Engineer: A glutamate on a target loop faces an arginine, a lysine and a histidine from the starting antibody Fv. The target is a bacterial YCII-related domain-containing protein.

Target sequence: MAHYLYRLTPVRGDLLVTGPTPTEAAHIAAHFTYLEALCRRGVVRLAGRTLDEGPDTFGLVIFDAVDESAARAVMEGDPAVVHGVMQARLWPFRIALP

Starting design: VH: QVQLQESGPGLVKPSETLSLTCTVSGFSISKFNSHWVRQAPGKGLEWLGVIDKEGDAAYNTPFTSRLTISVDTSKNQFSLKLSSVTAADTAVYYCARVKWYRLDHWGQGTLVTVSS VL: EIVLTQSPDFQSVTPKEKVTITCRASQSFSYDVHWYQQKPDQSPKLLIKHVIVRASGIPSRFSGSGSGTDFTLTINSLEAEDAATYYCQQPSGMALTFGQGTKLEIK

Here is the predicted structure of the unmutated complex.
């Protein structure tokens, strides 16, 4: 197993400030359910977000996958990414300290 | 300065419609979701509903048949109508702005009494 | 449906005491909570945002903590002006859920 990281940022820049539309809210709820299920399966090691209330705020998912293709499938399977509420970028990741 | 101000009748008869308006200054309601919350005397906060700038609303389940929230972005106002009121609807009614998933600014509240 | 359960419902406290109020969510939906303070005859005011971050102008004696479904508001060295009712709140989509409230009175 290798470690990977994906970063999430809102596609609509003011999403977190204004609050979501009903459609956006549904996809965010599904996104949370998705990550929760992956945590229970031991795939996601850590998921969280920055607490700053500025334009650089982001979410972060650190997880395990057998290779980059599998890691990308995890990121692209996230309902927030699938439905274009959040955009995401993937990196291979080395955990240096526990 | 961000301000929200509730206005409307303080006394409503049973079975009639309670109608309130929130007038907003210091920000545009087209930028935020707009909420109504109420508090019966001596009781806790009860979320009623929300409306976005497009007029899409969501209501707390007990109120879905009686509650209408509307928005007028050109007047920077949003409104509440609660039909078929009873004494149980006596409460202080607050309008509030959501930012970052919380109510960061509240109106002062207006007491509406439902009484014959 | 998310239900937020606060504990205690009521507490009579002495100035300078440390006070702890808990909030438990029925589901692990957002892992985020906000706290409001409501003094008698006033509208609620934001106290703590995002579990741990004090709102602007809030004294450092107020702090928040928590993870999962369990959240805590702490008042270190209570002041008389802190006599109020405290509410936790959690978003759910466009909706908001409040806890039932915790009333603090000063002896």
């Amino acid at each position: 197993m290798a470690h990977y990281l994906y970063r999430l940022t809102p596609v609509r820049g003011d999403l977190l400030v204004t609050g979501p539309t009903p459609t956006e809210a549904a996809h965010i709820a599904a996104h949370f359910t998705y990550l929760e299920a992956l945590c229970r399966r031991g795939v996601v090691r850590l998921a969280g977000r920055t607490l700053d209330e500025g334009p650089d705020t982001f979410g972060l998912v650190i997880f395990d996958a057998v290779d980059e293709s599998a890691a990308r499938a995890v990121m692209e399977g996230d309902p927030a990414v699938v439905h274009g509420v959040m955009q995401a970028r993937l990196w291979p990741f080395r955990i240096a300290l526990p | 300065q961000v301000q929200l101000q509730e206005s409307g009748p303080g006394l409503v008869k049973p079975s009639e419609t309670l109608s309130l308006t929130c007038t907003v200054s210091g920000f545009s309601i087209s930028k935020f979701n707009s909420h109504w919350v109420r508090q019966a005397p001596g009781k806790g906060l009860e979320w009623l509903g929300v409306i976005d700038k497009e007029g899409d609303a969501a209501y707390n389940t007990p109120f879905t048949s009686r509650l209408t929230i509307s928005v007028d972005t050109s007047k920077n106002q949003f409104s509440l109508k609660l039909s078929s009121v009873t004494a149980a609807d006596t409460a202080v009614y607050y309008c509030a702005r959501v930012k970052w998933y919380r109510l960061d600014h509240w109106g002062q509240g207006t007491l509406v009494t439902v009484s014959s | 449906e998310i239900v937020l359960t606060q504990s205690p419902d009521f507490q009579s406290v002495t100035p300078k005491e440390k006070v702890t109020i808990t909030c438990r969510a029925s589901q692990s939906f957002s892992y985020d909570v906000h706290w409001y303070q409501q003094k008698p005859d006033q509208s609620p005011k934001l106290l703590i945002k995002h579990v741990i971050v004090r709102a602007s102008g809030i004294p450092s004696r107020f702090s928040g903590s928590g993870s999962g479904t369990d959240f805590t508001l702490t008042i270190n060295s209570l002041e008389a002006e802190d006599a109020a009712t405290y509410y936790c709140q959690q978003p759910s989509g466009m909706a908001l859920t409040f806890g039932q409230g915790t009333k603090l009175e000063i002896k």

Analyst: Every structure and binding change here is a model's prediction, not an observation. Numbering runs sequentially along each chain, making that glutamate target Glu53.

Engineer: Heavy-chain Asp56 rests on target Pro22, while light-chain Ser92 has no stable contact. Does heavy-chain Asp56Glu + light-chain Ser92Arg bind less or more avidly than the start?

Analyst: About equally, by prediction, so neither change is kept. Glu56 only grazes target Pro22 and Thr23, and Arg92 finds no partner.

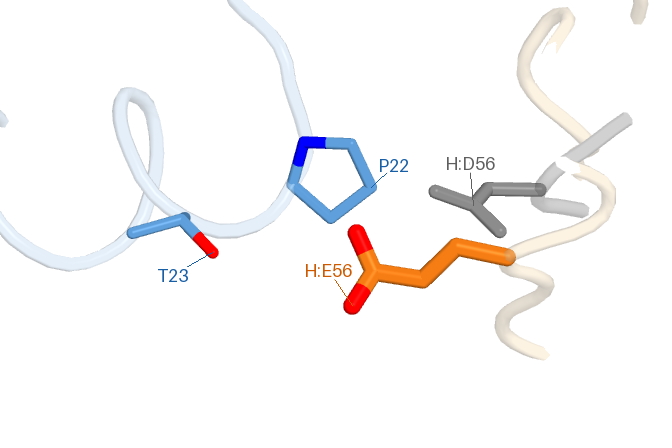
Heavy-chain Asp56Glu beside target Pro22 and Thr23, with the old side chain gray, the new one orange and target residues blue. In every panel, a dashed line is a polar contact in that particular model; the text counts only contacts that most of the models share.

Engineer: Heavy-chain Phe32 lies against target Val17. Claim: the Phe32Tyr mutant and the start bind about equally. True or false?

Analyst: False; it is predicted to bind better and becomes the best design so far. The ring shifts to target Thr18, and heavy-chain Asn33 settles against target Gly19. The added hydroxyl may suit these more polar surroundings.

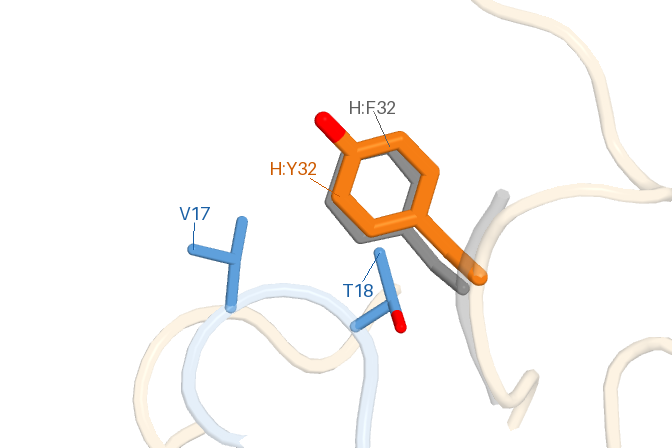
Heavy-chain Phe32Tyr with target Val17 and Thr18.

Engineer: Light-chain Ser92 still lacks a steady contact. Does Ser92Arg alone weaken or strengthen binding?

Analyst: It weakens predicted binding greatly and is dropped. No reliable bound structure emerges, so contacts cannot explain why arginine is tolerated in the earlier pair but not here.

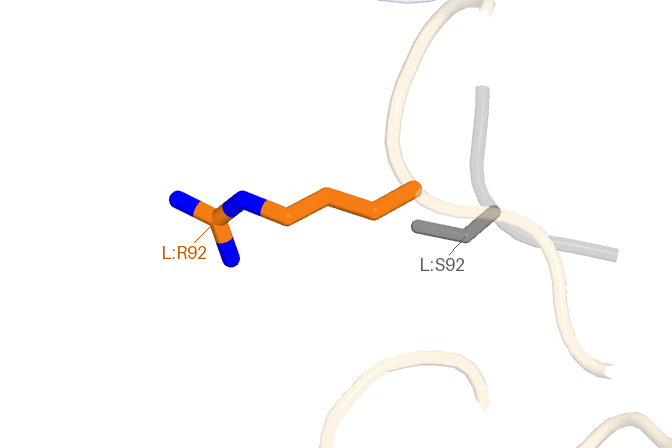
Light-chain Ser92Arg, with no target residue near enough to draw.

Engineer: Heavy-chain Val98 brushes target Val17, Thr18 and Gly19. True or false: Val98Asn strengthens binding.

Analyst: False; modelled binding gets much weaker, so valine stays. Asparagine brushes the same residues, but heavy-chain Trp100 loses its backbone hydrogen bonds to target Leu16 and Val17. The change may shift the CDR-H3 loop in this design.

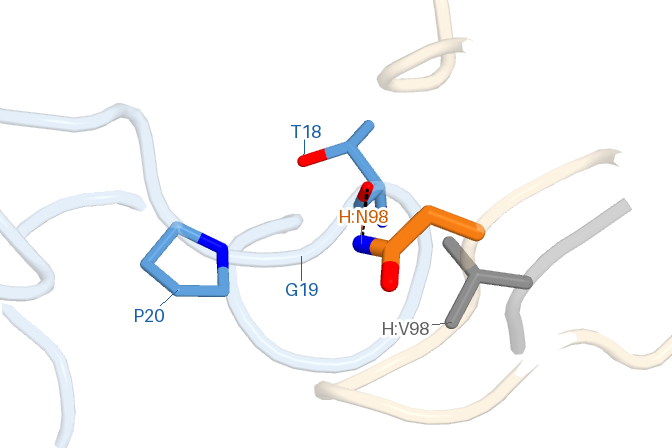
Heavy-chain Val98Asn near target Thr18, Gly19 and Pro20.

Engineer: Heavy-chain Lys99 leans on target Val17. Does Lys99Arg bind less or more avidly than the best design so far?

Analyst: Far less avidly, in the prediction, and it is discarded. Arginine keeps Val17 and adds a salt bridge to target Glu53, but light-chain Lys49 stops pressing on that glutamate and heavy-chain Asn33 leaves target Gly19. The new bridge may come at other contacts' expense.

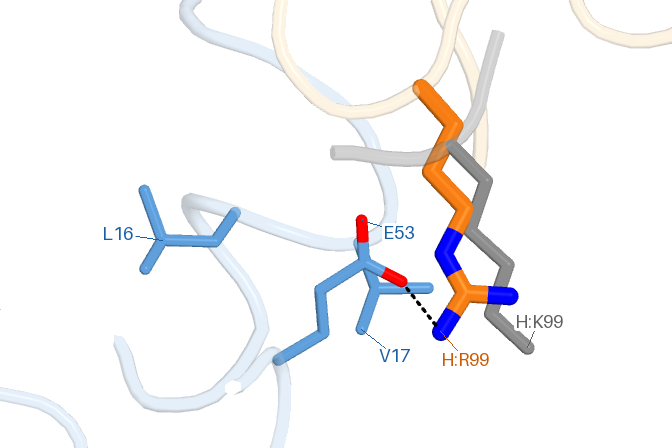
Heavy-chain Lys99Arg with target Leu16, Val17 and Glu53.

Engineer: Heavy-chain Asn33 hydrogen-bonds to the backbone of target Thr18 and Pro20. Heavy-chain Trp100 makes backbone bonds to target Leu16 and Val17 and lies against them, Glu53 and Thr57. Claim: Asn33Tyr + Trp100Asn leaves binding about equal. True or false?

Analyst: False; computed binding is far worse, and neither is kept. The antibody cannot be placed with confidence. Losing the broad indole surface is a plausible cause, but so is crowding by tyrosine.

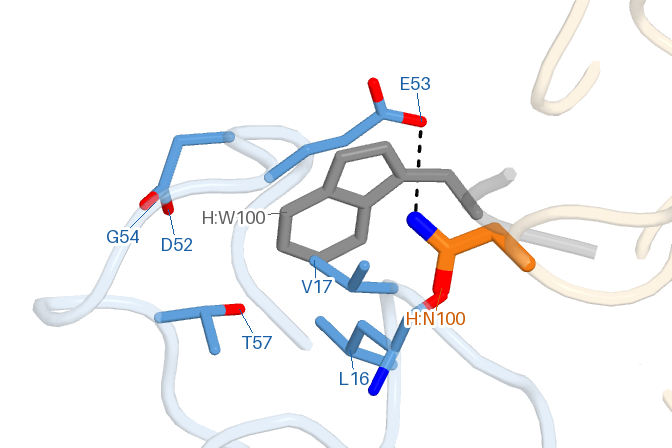
Heavy-chain Trp100Asn with target residues including Leu16, Val17, Glu53 and Thr57.

Engineer: Heavy-chain Glu54 has no lasting contact, and light-chain Met94 covers target Pro20, Thr21 and Pro22. Does heavy-chain Glu54Gln + light-chain Met94Leu weaken or strengthen binding?

Analyst: It is predicted to weaken it, so both are dropped. Gln54 skims target Thr21, while Leu94 trades Thr21 for target Ala25. Branched leucine may fit less well than flexible methionine, though the lost charge could also matter.

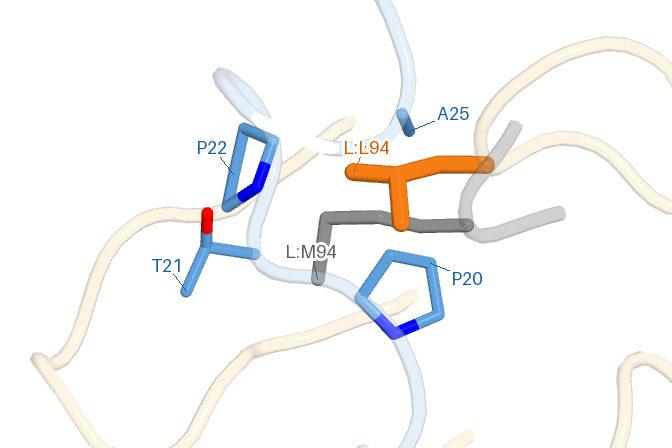
Light-chain Met94Leu with target Pro20, Thr21, Pro22 and Ala25.

Engineer: Heavy-chain Asp56 sits on target Pro22, and light-chain Gly93 just reaches target Pro20 and Ala25. True or false: heavy-chain Asp56Tyr + light-chain Gly93Asn strengthens binding.

Analyst: False; expected binding falls sharply, and the pair is set aside. Tyr56 retains Pro22, Asn93 only grazes target Ala25 and Ala29, and heavy-chain Trp100 loses its backbone bond to target Leu16. The added bulk seems to buy little packing.

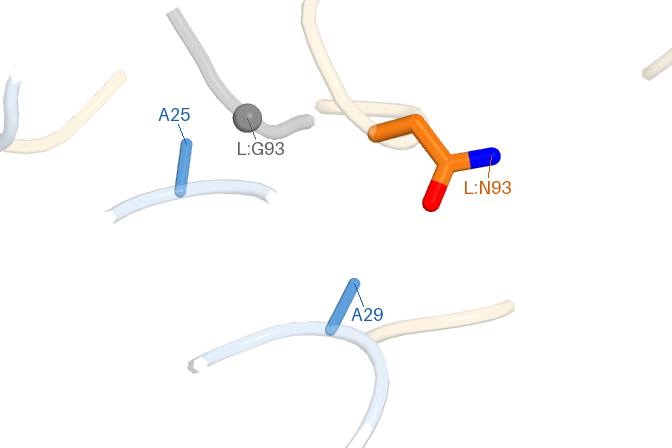
Light-chain Gly93Asn near target Ala25 and Ala29.

Engineer: Heavy-chain Asp52 skims target Pro20 through Pro22, and light-chain Ile52 rests against target Leu51. Does heavy-chain Asp52Ile + light-chain Ile52Thr bind less or more avidly?

Analyst: Much less avidly, as modelled, so neither stays. There is no dependable structure to inspect. Threonine may weaken the hydrophobic contact with Leu51, but either change could be responsible.

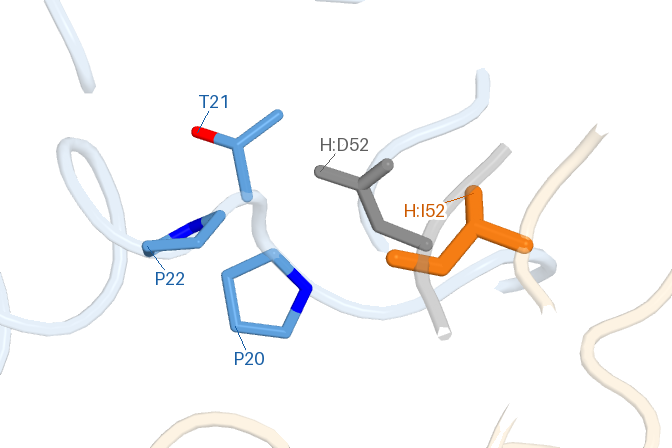
Heavy-chain Asp52Ile with target Pro20, Thr21 and Pro22.

Engineer: Heavy-chain Arg102 forms a salt bridge with target Glu53, and heavy-chain Asp56 still meets target Pro22. Claim: Asp56Glu + Arg102Tyr binds about as well as the best design so far. True or false?

Analyst: False; it is predicted to bind better, and both changes carry forward. Tyr102 lies against Glu53 and hydrogen-bonds to it, while the longer Glu56 hydrogen-bonds to target Thr23. Heavy-chain Trp100 also gains target Leu15. A ring with a hydroxyl may substitute well for the charge, though neither change is isolated.

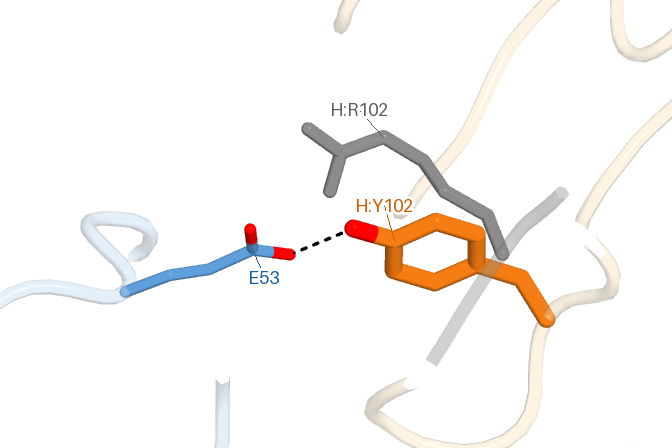
Heavy-chain Arg102Tyr with target Glu53.

Engineer: Heavy-chain Val50 lightly touches target Pro22, as light-chain Ser28 does target Glu36. Does heavy-chain Val50Ala + light-chain Ser28Asp weaken or strengthen binding?

Analyst: It weakens computed binding and is not kept. Ala50 loses touch, Asp28 grazes target Phe32, and heavy-chain Tyr101 leaves target Ile28. Alanine may remove support, or aspartate may be repelled by Glu36.

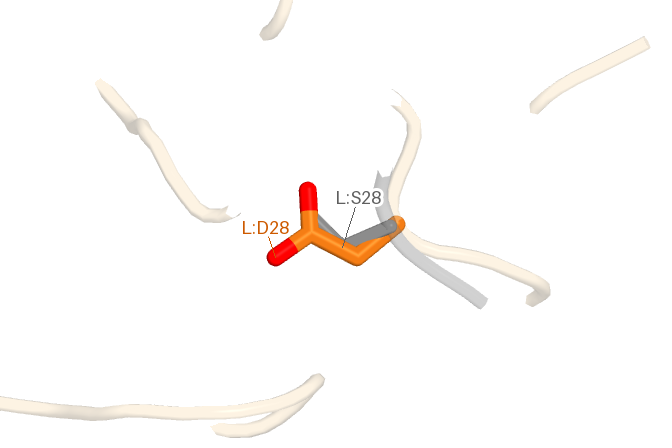
Light-chain Ser28Asp, with no target residue close enough to show.

Engineer: Heavy-chain Tyr32 rests on target Thr18, and heavy-chain Asn33 now bonds to the backbone of target Gly19 and Pro20. True or false: Tyr32Asn + Asn33Asp strengthens binding.

Analyst: False; predicted binding gets weaker, so both revert. Asn32 bonds to the backbone of target Val17, but Asp33 makes only faint contacts. Aspartate's side chain cannot donate hydrogen bonds to carbonyls, which may matter alongside the lost ring.

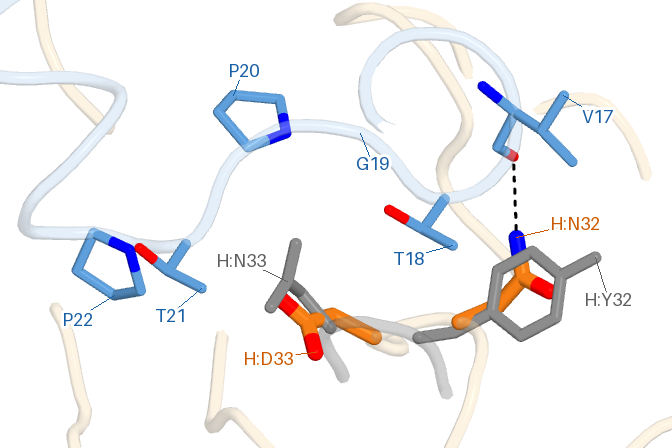
Heavy-chain Tyr32Asn + Asn33Asp along target Val17 through Pro22.

Engineer: Heavy-chain Glu56 bonds to target Thr23, and heavy-chain Trp100 nestles among target Leu15, Leu16, Pro20 and Ile28. Does Glu56Ile + Trp100Leu bind less or more avidly?

Analyst: Far less avidly, by prediction, and it is rejected. Ile56 swaps the hydrogen bond for contact with target Pro22, and Leu100 holds only Leu16. Leucine is probably too small for this hydrophobic patch, although both changes may contribute.

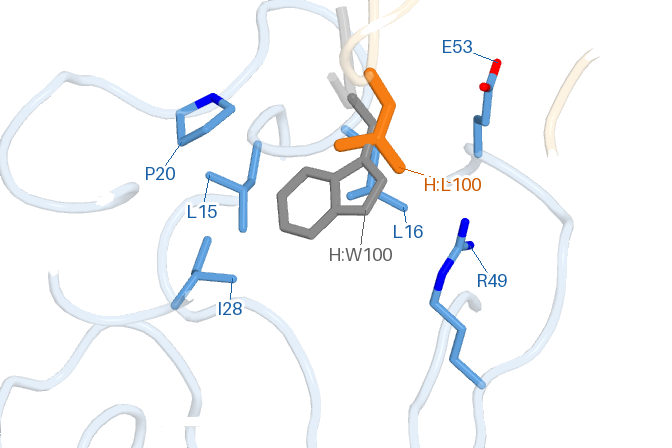
Heavy-chain Trp100Leu with target residues including Leu15, Leu16, Pro20 and Ile28.

Engineer: Heavy-chain Val98 brushes target Thr18 and Gly19, and light-chain Gly93 scarcely meets target Ala29. Claim: heavy-chain Val98Asn + light-chain Gly93Gln leaves binding about equal. True or false?

Analyst: False; modelled binding is better, and both carry forward. Gln93 stretches across target Ala25, Ala26 and Ala29, while Asn98 only grazes Thr18. Heavy-chain Lys53 gains hydrogen bonds to target Thr18 and Gly19, though heavy-chain Trp100 loses its backbone bond to target Leu16. The small alanines plausibly leave room for a long side chain. Val98Asn's earlier result points toward glutamine as the helpful change, but that comparison involves a different design.

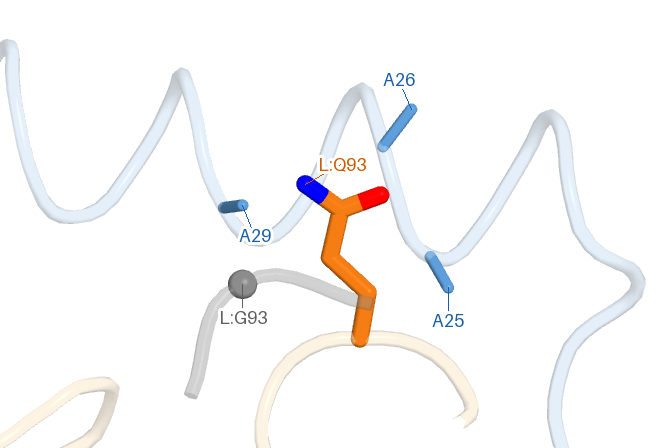
Light-chain Gly93Gln with target Ala25, Ala26 and Ala29.

Engineer: Heavy-chain Tyr32 remains against target Thr18. Does Tyr32His weaken or strengthen binding?

Analyst: It weakens predicted binding, so tyrosine stays. Histidine moves onto target Val17 and bonds to its backbone, while heavy-chain Lys53 loses its new hydrogen bonds. Phenylalanine, asparagine and histidine all favor Val17, suggesting that tyrosine's placement on Thr18 matters.

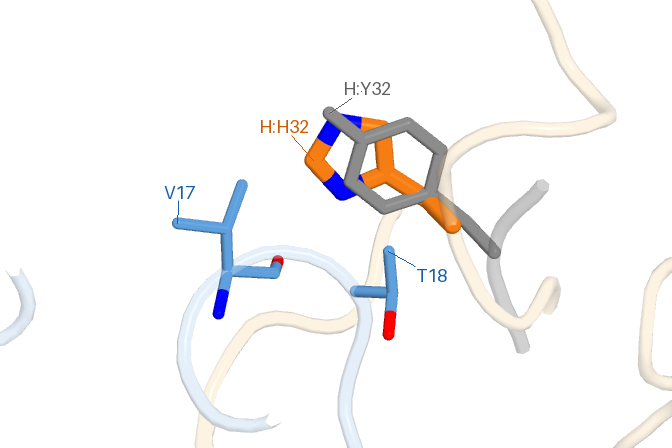
Heavy-chain Tyr32His with target Val17 and Thr18.

Engineer: Heavy-chain Lys31 skims target Thr18, and heavy-chain Asn33 bonds to target Pro20's backbone. True or false: Lys31Val + Asn33Arg strengthens binding.

Analyst: False; computed binding is much weaker, and neither is retained. Val31 still skims Thr18, and Arg33 keeps the bond while pressing on target Pro20 and Thr21. However, heavy-chain Asp52 leaves target Pro22 and heavy-chain Lys53 loses its Thr18 bond, so arginine may crowd its neighbors.

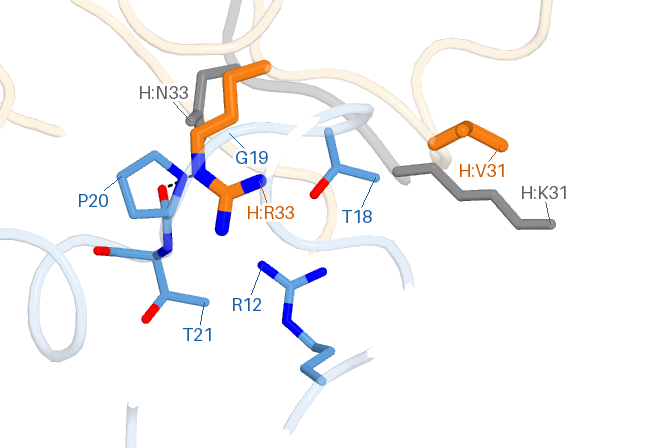
Heavy-chain Lys31Val + Asn33Arg with target Arg12 and Thr18 through Thr21.

Engineer: Heavy-chain Glu54 now lies on target Thr21, and light-chain Asp32 forms a salt bridge with target Arg49. Does heavy-chain Glu54Asn + light-chain Asp32Trp bind less or more avidly?

Analyst: Less avidly, as predicted by the model, so both are dropped. Asn54 has no stable contact, and Trp32 lies against Arg49 without pairing its charge. Either loss could explain the result.

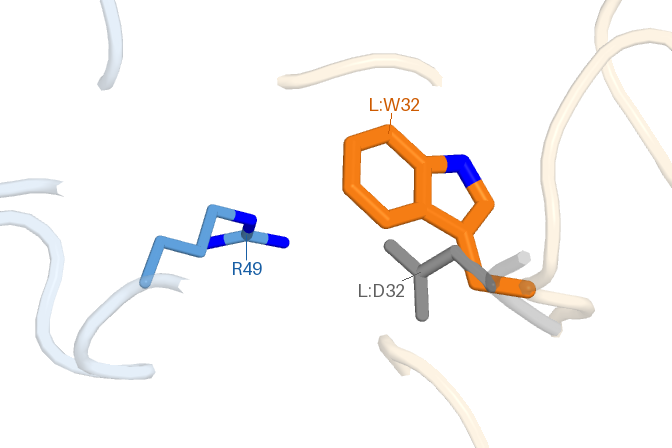
Light-chain Asp32Trp with target Arg49.

Engineer: Heavy-chain Lys99 touches target Val17 and now bridges to target Glu53. Claim: Lys99Arg binds about as well as the best design so far. True or false?

Analyst: True, about equally in the prediction, and lysine stays. Arginine preserves those contacts and adds a bond to Val17's backbone without evident benefit. Its earlier penalty apparently depends on the surrounding residues.

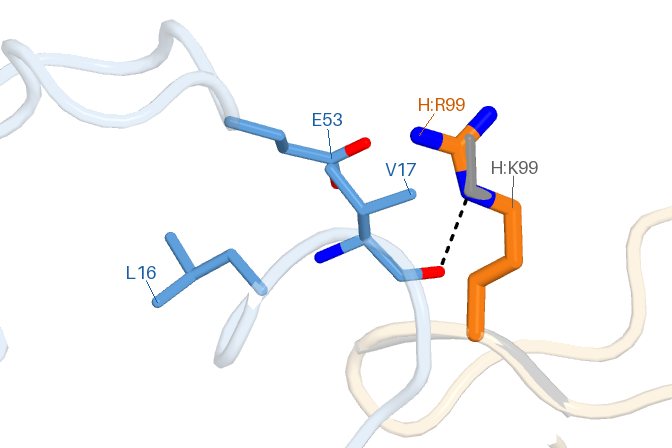
Heavy-chain Lys99Arg beside target Leu16, Val17 and Glu53.

Engineer: Which design is best overall?

Analyst: The one with heavy-chain Phe32Tyr + Asp56Glu + Val98Asn + Arg102Tyr and light-chain Gly93Gln. It is predicted to bind far better than the start, with a confidently modelled interface.

Final design: VH: QVQLQESGPGLVKPSETLSLTCTVSGFSISKYNSHWVRQAPGKGLEWLGVIDKEGEAAYNTPFTSRLTISVDTSKNQFSLKLSSVTAADTAVYYCARNKWYYLDHWGQGTLVTVSS VL: EIVLTQSPDFQSVTPKEKVTITCRASQSFSYDVHWYQQKPDQSPKLLIKHVIVRASGIPSRFSGSGSGTDFTLTINSLEAEDAATYYCQQPSQMALTFGQGTKLEIK

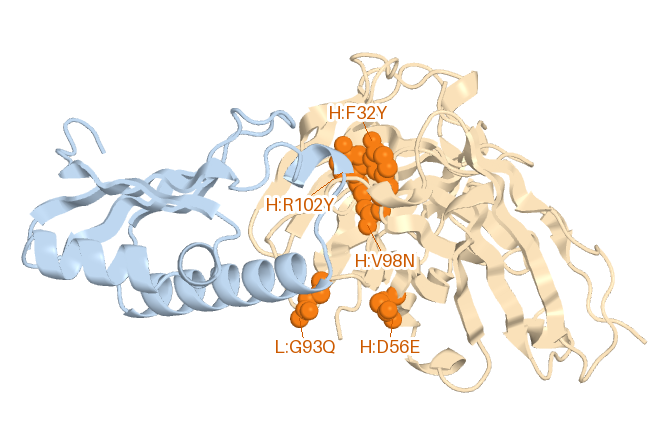
The final complex, with the target pale blue, the binder pale orange and side chains that differ from the start as orange spheres.

Engineer: What does this target want from a binder?

Analyst: The predictions favor a large aromatic, heavy-chain Trp100, against target Leu15, Leu16, Pro20 and Ile28. Nearby, they favor heavy-chain Tyr32 on target Thr18 and a compact hydrogen-bond donor, heavy-chain Asn33, at target Pro20's backbone. Long, flexible light-chain Gln93 and Met94 cover the target's helical alanines and Pro22.

Target Glu53 takes positive charges from heavy-chain Lys99 and light-chain Lys49, plus a hydrogen bond from heavy-chain Tyr102, while target Arg49 pairs with acidic light-chain Asp32.

The predictions argue against shrinking that tryptophan, making heavy-chain Asn33 bulky or acidic, or giving up the Arg49 salt bridge, though this evidence comes from paired changes. They also give no reason to add arginines: an extra contact can coincide with losses elsewhere, and the same change can fare differently as its neighbors change.